# Designing a nanobody against the Doc toxin

The target is the death on curing protein (Doc toxin) from Sphingomonadaceae, possibly a single domain of it.

Target sequence: MRIVQWTDPAKADLARIDEDLAAADTDYADRVGAAAIASGRFLADWLGAGPPIDADPTVHKWPVKATPYLLLYRVIDDTPHILRVRHAHEDWASDF

Starting nanobody, numbered sequentially rather than by an antibody scheme: EVQLVESGGGLVQAGGSLRLSCVASGIDISLHEVAWYRQPPGNERDWVATIKGDRTAYADSVKGRFTVSRDNAKNTLYLQMNSLEPEDTATYYCWDFKDRIWGQGTLVTVSS

A model of the two together, with the target as the first chain:
Amino acid sequence: MRIVQWTDPAKADLARIDEDLAAADTDYADRVGAAAIASGRFLADWLGAGPPIDADPTVHKWPVKATPYLLLYRVIDDTPHILRVRHAHEDWASDF
Amino acid sequence: EVQLVESGGGLVQAGGSLRLSCVASGIDISLHEVAWYRQPPGNERDWVATIKGDRTAYADSVKGRFTVSRDNAKNTLYLQMNSLEPEDTATYYCWDFKDRIWGQGTLVTVSS
């Protein structure tokens, strides 16, 4: 089984996104959550698929498939650590 | 010093084929996770495909049309692009994750 480490901030991001989306469309909220988890598992196999971000070259970004969200992650001991889940159009770079 | 040099780009008609090369120096490319990215005009770089050892992965938009391969004797990565569409027009880059090195890029233009 592939290992992905979800940080507490990343888990909180997912919970907030699910709550916000589920208010309007619970099926879409579920698909976004599933896509985020699947994207993390993809990164466990393909650690370098996401390009580094300008603000911190140890942090990489990777799009959550078919959604406007990004995973922000770092590779530690050959394991992706998901740091944040953010909307691509937010000012997520300022947090780094 | 680690370098990646892409080549093989050019103008091709829709439906056509093209093979890109990424020649590595300063590393043994077979031991590295290396990806192809592309940057359409006016847009960010998008992931295309990655090779790591004997395993490969592809973006959905290119699956079945593009094939990544490696020639270890030439220390070269290839991207075979078939059934090209105008939407494939971009500058194509190879990327070495371990060394965090991009190549200079090679332009592919697909005309209708």

The structures and binding outcomes described here all come from computational prediction, and none has been measured.

## The CDR2 and CDR3 contacts

The first candidate is R55L+T56M+F97K. Following these substitutions, the complex shows severely impaired predicted binding relative to the starting design. In the starting binder's CDR2, R55 forms a salt bridge with target D45 and rests against target W46, which binder T56 only grazes. In CDR3, F97 lies against target L47, G48, H60 and V75.

The variant cannot be placed reliably on the target, so it offers no new contacts to read. Losing a salt bridge could hurt, as could putting a charged lysine on a largely nonpolar patch, but the effects cannot be separated here.

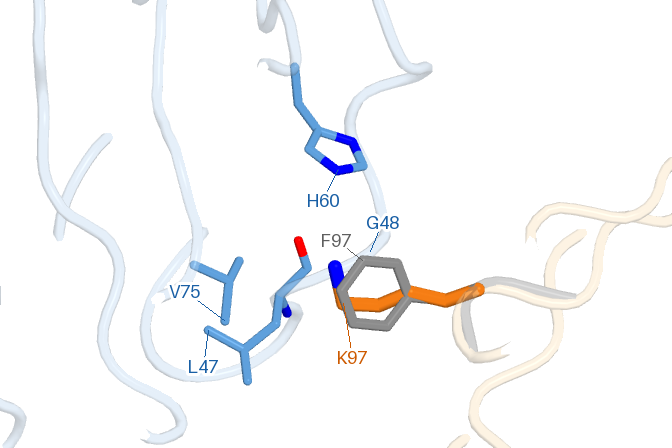
Binder F97K is laid onto the earlier design's pose, with the old side chain gray, the new one orange, and target L47, G48, H60 and V75 blue. The close-ups each come from a single predicted structure, whose polar contacts are dashed; the text goes by what most predictions agree on, which may be fewer bonds.

The A57P variant of the binder loses predicted affinity against the starting design. Alanine at this CDR2 position touches target F42 and W46, and so does proline, so the contacts do not explain the loss. Proline restricts the backbone and removes its amide hydrogen, either of which may suit this stretch poorly.

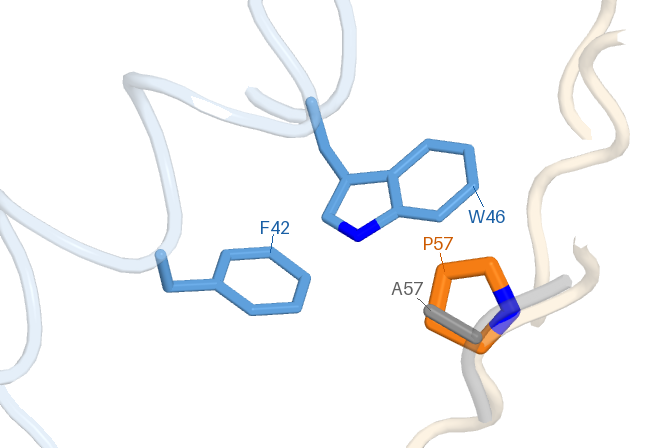
Binder A57P is shown beside target F42 and W46.

With R100Y in place, the target is predicted to be engaged about as well as by the starting design. In CDR3, the arginine hydrogen-bonds to target H60 and to the backbone of target P57. Tyrosine gives up the backbone bond but keeps a bond to H60 and also packs against it. The trade appears roughly even, and the substitution is not kept.

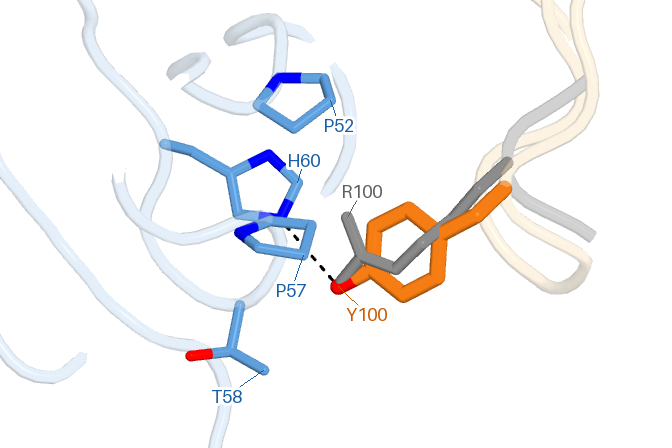
Binder R100Y is shown with target P52, P57, T58 and H60.

Following F97M, the modelled complex binds less well than the starting one. Methionine still reaches target L47 and G48 but loses H60 and V75. Elsewhere, binder K52 stops packing against target W46, and binder A57 leaves target F42. A flexible chain may fill this patch less effectively than the ring, although the CDR2 changes could also contribute.

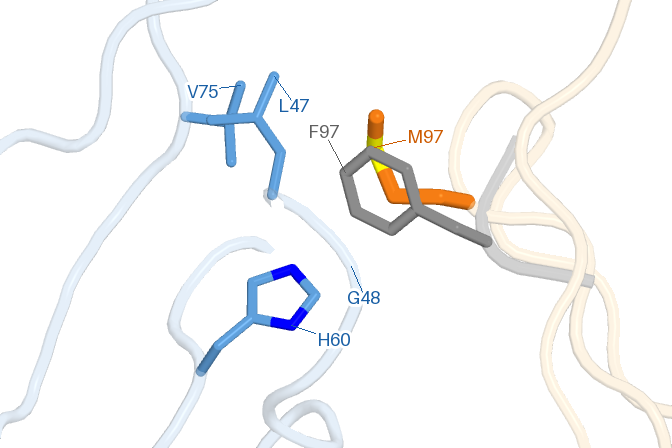
Binder F97M is shown with target L47, G48, H60 and V75.

## Around target F42 and W46

The A57Y variant loses a great deal of predicted affinity relative to the starting design. The binder's small alanine sits directly against the rings of target F42 and W46, and with tyrosine there no dependable binding arrangement emerges. A likely reading is that this space cannot take another large ring.

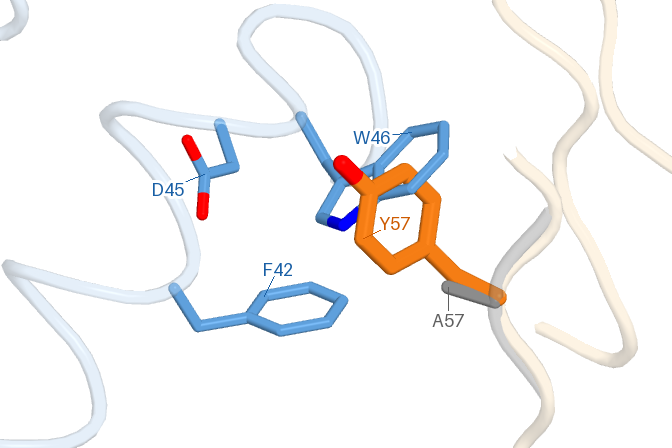
Binder A57Y is laid onto the earlier design's pose near target F42, D45 and W46.

With T50S in place, the target is predicted to be engaged better than by the starting design. Threonine and serine at this CDR2 position both contact target W46, so the contacts alone do not account for the gain. Serine keeps the hydroxyl and drops a methyl group, which may let the bulky tryptophan settle more comfortably. T50S is carried forward as the best design so far.

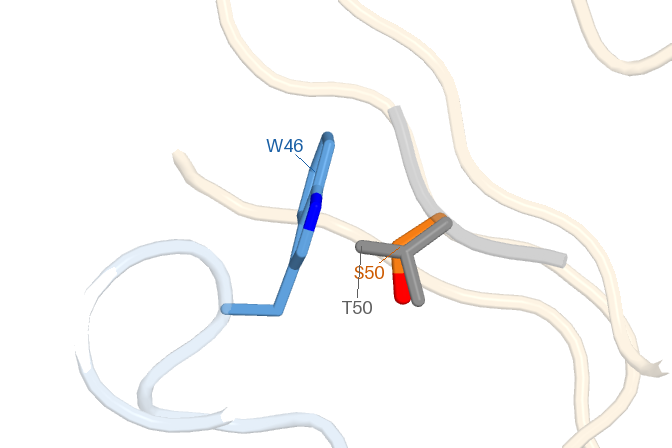
Binder T50S is shown next to target W46.

Following A57P, now added to T50S, the complex shows weaker predicted binding than the best design so far. Proline again preserves the alanine's contacts with target F42 and W46. Seeing the loss in both backgrounds strengthens the inference that proline itself is the difficulty, perhaps through its backbone constraint.

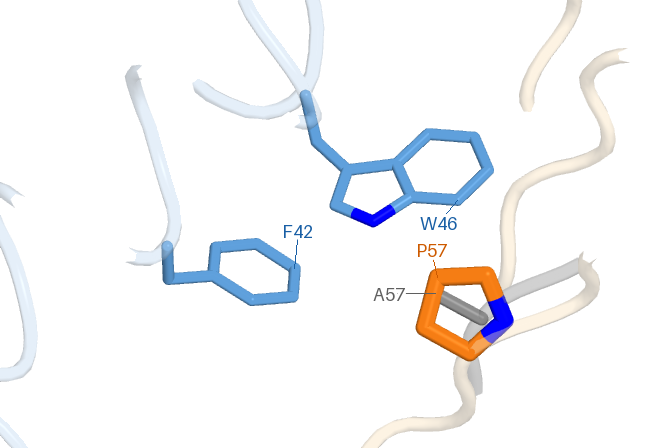
Binder A57P is drawn with the target's F42 and W46.

## CDR3 and the surface around target H60

The R100Y variant of the T50S design loses predicted affinity. Binder R100 hydrogen-bonds to target H60 and the P57 backbone. This time tyrosine keeps the backbone bond and leans on P57, while the link to H60 disappears. Since the earlier tyrosine held on to H60 at no evident cost, that histidine may be the more valuable partner.

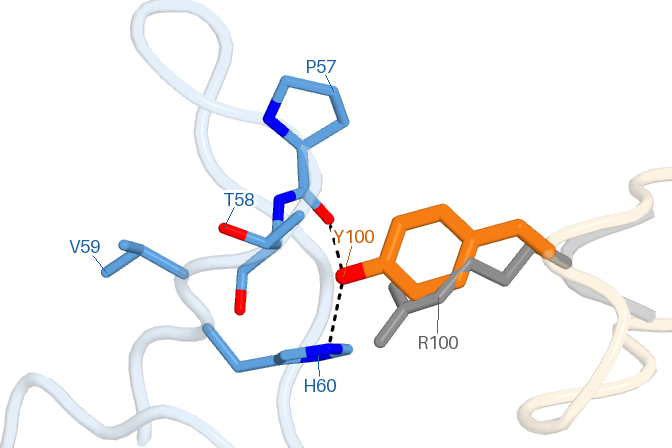
Binder R100Y is shown with target P57, T58, V59 and H60.

With F97L in place, modelled engagement of the target is about as good as with T50S alone, which remains the best design so far. Leucine retains target L47 and G48 but does not reach H60 or V75, and binder A57 loses touch with target F42. Methionine gave up these same contacts and fared worse, so their loss alone is unlikely to explain its result. Side-chain shape, the K52 contact or the different background may matter.

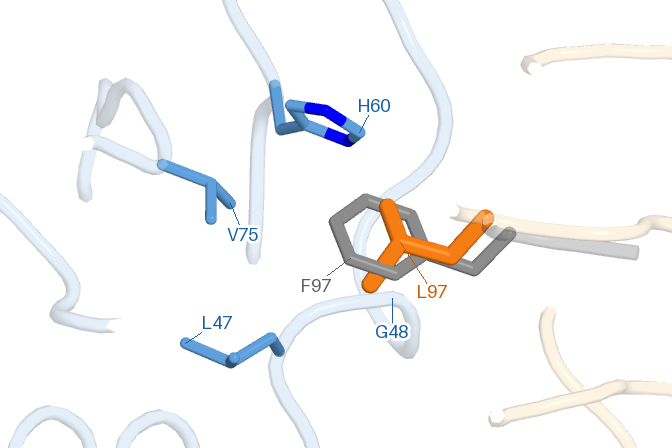
Binder F97L is shown with target L47, G48, H60 and V75.

Following F97P, the complex shows essentially unchanged predicted binding, and the substitution is not kept. Of the phenylalanine's partners, proline touches only target G48, which binder W95 now contacts as well. The tryptophan may partly compensate for the smaller residue. Proline thus appears tolerable at this CDR3 position even though it is costly at binder position 57.

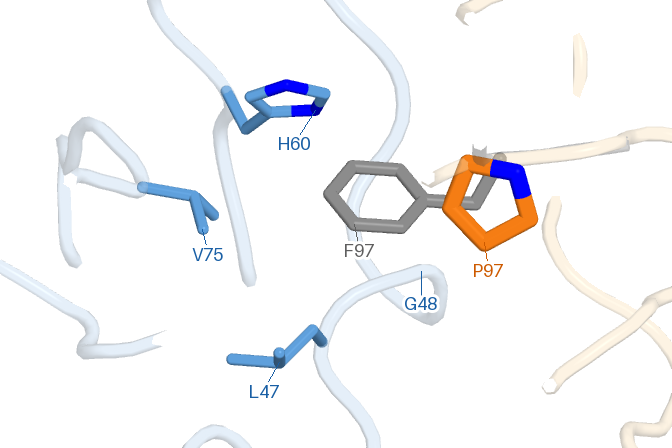
Binder F97P is drawn beside target L47, G48, H60 and V75.

The F97R variant suffers a large loss of predicted affinity compared with the T50S design. Where phenylalanine covers target L47, G48, H60 and V75, arginine leaves the binder without a trustworthy placement. A long, charged side chain is probably expensive to bury on this mostly nonpolar surface. That makes F97K a plausible contributor to the first candidate's loss, though lysine is never tested alone.

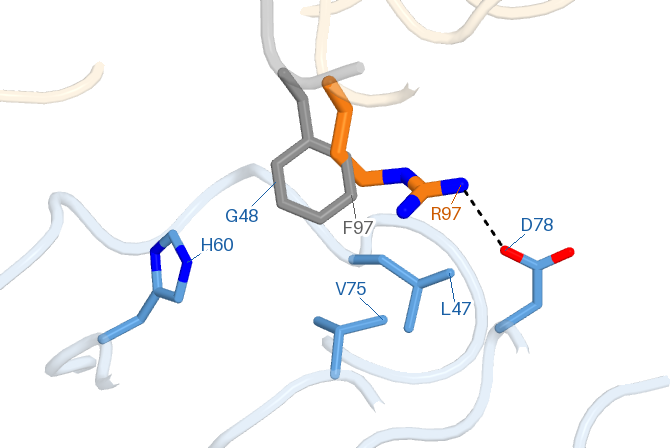
Binder F97R is shown with target L47, G48, H60, V75 and D78.

## Across CDR2 and CDR3

With A57P+F97L+R100Y in place, the target is predicted to be engaged far worse than by the best design so far. In that design, binder A57 meets target F42 and W46, F97 covers the patch around target L47, and R100 bonds to target P57 and H60. The variant yields no reliable complex to compare. Added singly to T50S, A57P and R100Y each hurt while F97L is neutral, so disturbing both loops together may compound the damage.

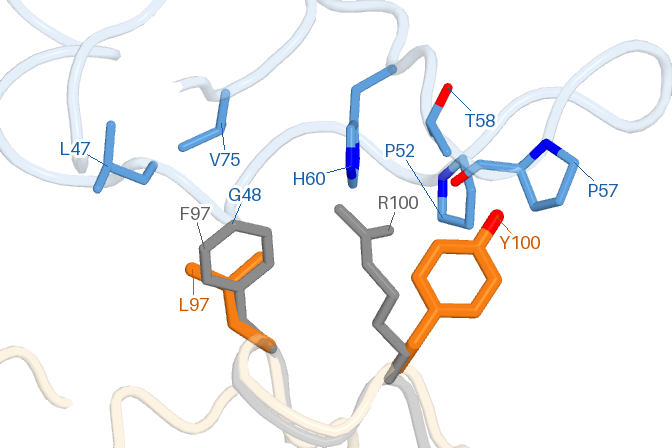
Binder R100Y and F97L are laid onto the earlier design's pose with target L47, G48, P52, P57, T58, H60 and V75.

Following T56V, computed binding stays about level with the T50S design. Valine replaces threonine's hydroxyl with a methyl group while keeping its branched shape, and either residue only brushes target W46. The hydroxyl at this CDR2 position seems to contribute little, and the substitution is not carried forward.

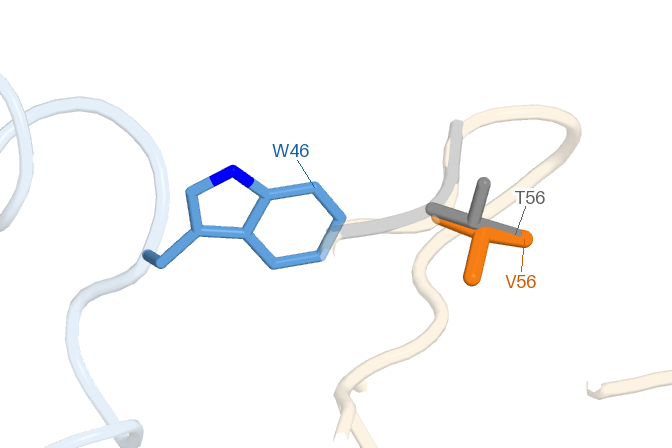
Binder T56V is shown near target W46.

The S50Q+R55K+R100K variant loses much of its predicted affinity. In the best design so far, binder S50 and R55 both lie against target W46, while binder R100 bonds to target H60 and the P57 backbone. The variant's position on the target is too uncertain to interpret. Glutamine may crowd W46, and lysine keeps arginine's charge without its flat, hydrogen-bonding guanidinium group. Any of these changes could be responsible.

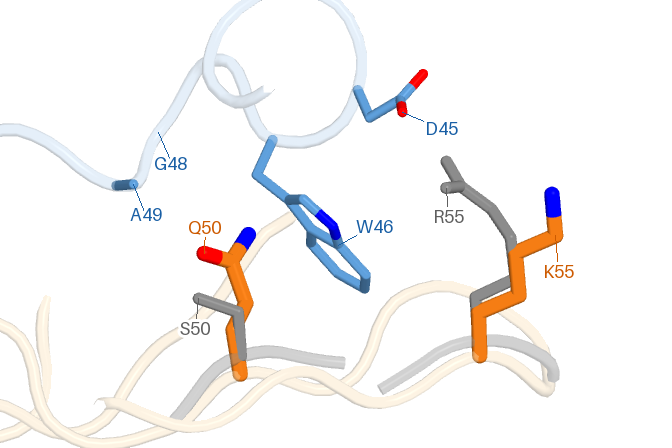
Binder R55K and S50Q are shown with target D45, W46, G48 and A49.

With F97L+D99S+R100Y in place, the target is predicted to be engaged better than by T50S alone. Binder L97 keeps only target L47 from the phenylalanine's patch. Binder Y100 gives up the arginine's bond to target P57, but both hydrogen-bonds to target H60 and packs against it. Neither aspartate nor serine at binder position 99 makes a lasting target contact. Elsewhere, binder W95 gains contact with target H60 and binder Y37 with target G50, while binder A57 leaves target F42.

On this background F97L alone is neutral and R100Y alone is harmful, so the group may work by rearranging CDR3. D99S could help indirectly, but no candidate isolates it. All three substitutions join T50S in the best design so far.

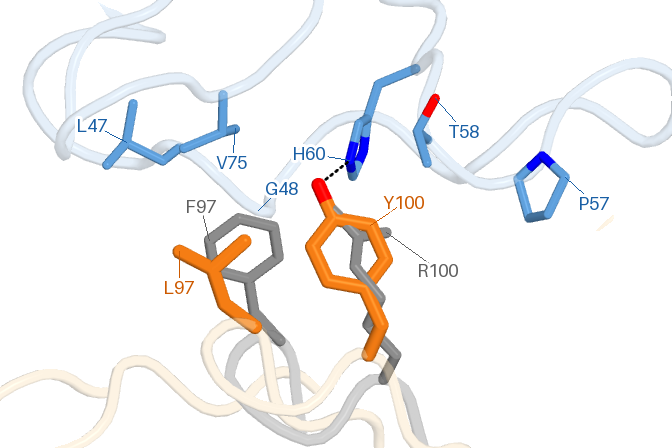
Binder F97L and R100Y are shown with target L47, G48, P57, T58, H60 and V75.

Following L97F, which restores the original residue, the complex shows impaired predicted binding against this new best design. Phenylalanine keeps target L47 and recovers G48, H60 and V75. Binder A57 returns to target F42, and binder W95 gains a hydrogen bond to the target G48 backbone. However, W95 no longer packs against target H60, binder Y37 loses its packing with target G50, and binder W102 shifts from target P52 to P51.

This reversal isolates position 97: alongside S99 and Y100, the predictions prefer leucine even though it touches less of the target. The smaller side chain may leave its neighbours room to fit better. L97 stays.

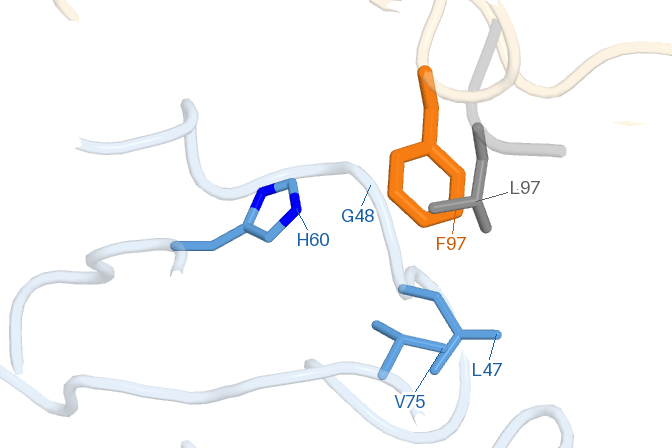
Binder L97F is shown with target L47, G48, H60 and V75.

The I51M variant gains predicted affinity over the best design so far. Both isoleucine and methionine at this CDR2 position make only glancing contact with target W46, and binder Y37 loses its packing against target G50, so the contacts do not explain the gain. An unbranched side chain might subtly alter how CDR2 sits on the nanobody's core. I51M is kept.

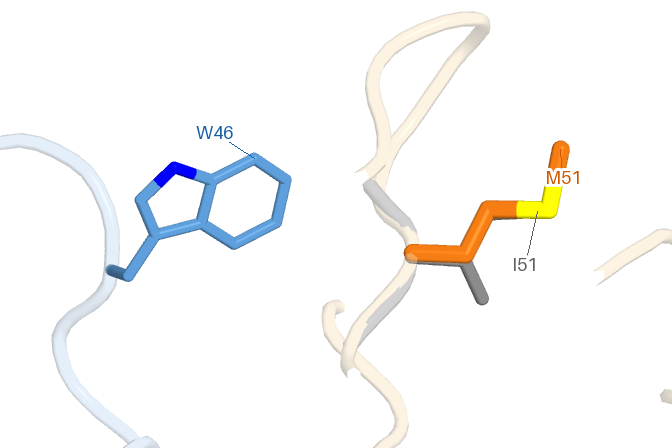
Binder I51M is shown near target W46.

## The whole interface

The best design overall is T50S+I51M+F97L+D99S+R100Y. It is predicted to bind far better than the starting nanobody, and its interface is modelled with confidence.

Final sequence: EVQLVESGGGLVQAGGSLRLSCVASGIDISLHEVAWYRQPPGNERDWVASMKGDRTAYADSVKGRFTVSRDNAKNTLYLQMNSLEPEDTATYYCWDLKSYIWGQGTLVTVSS

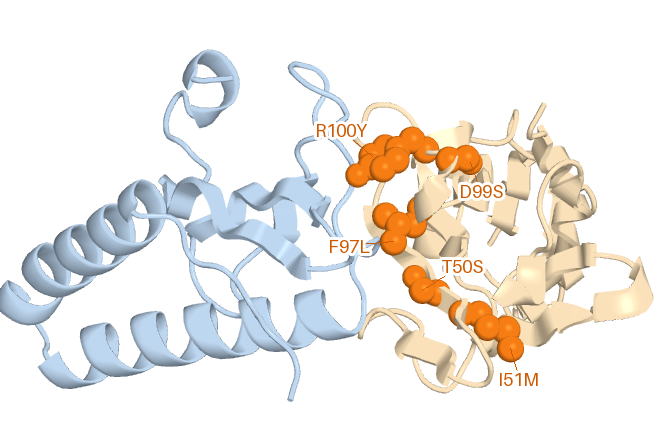
The final complex is shown with the target pale blue, the binder pale orange, and the side chains that differ from the start as orange spheres.

Around target W46, the predictions favor small residues at the close-fitting binder positions: serine over threonine at 50, and alanine over proline or tyrosine at 57. Methionine is preferred to isoleucine at 51, probably for an indirect reason. Binder E33, K52 and R55 also surround W46, with E33 bonding to the backbone of target L47 and G48 and R55 forming a salt bridge with target D45. K52 bonds to the D45 backbone, though it lies near the like charge of target R2.

Around target L47 and H60, they favor a nonpolar residue at binder position 97 and a side chain at 100 that can hydrogen-bond to H60. The best combination tried is L97 with S99 and Y100, where binder W95 packs against target G48, P52 and H60. These CDR3 positions are best judged together, since a substitution's effect can change with its neighbours.

The framework supplies the rest of the modelled interface, although no candidate tests it. Binder Y37 bonds to the target backbone from G48 to G50 and touches P51, W47 rests on target F42, A49 and W62, and W102 meets target P52. The binder's acidic E44 and D60 pair with target K61 and K65, respectively.

The predictions argue most clearly against a positive charge at binder position 97 and against proline or a large ring at 57. They favor a compact fit around target W46 and a CDR3 whose side chains share the surface around target H60.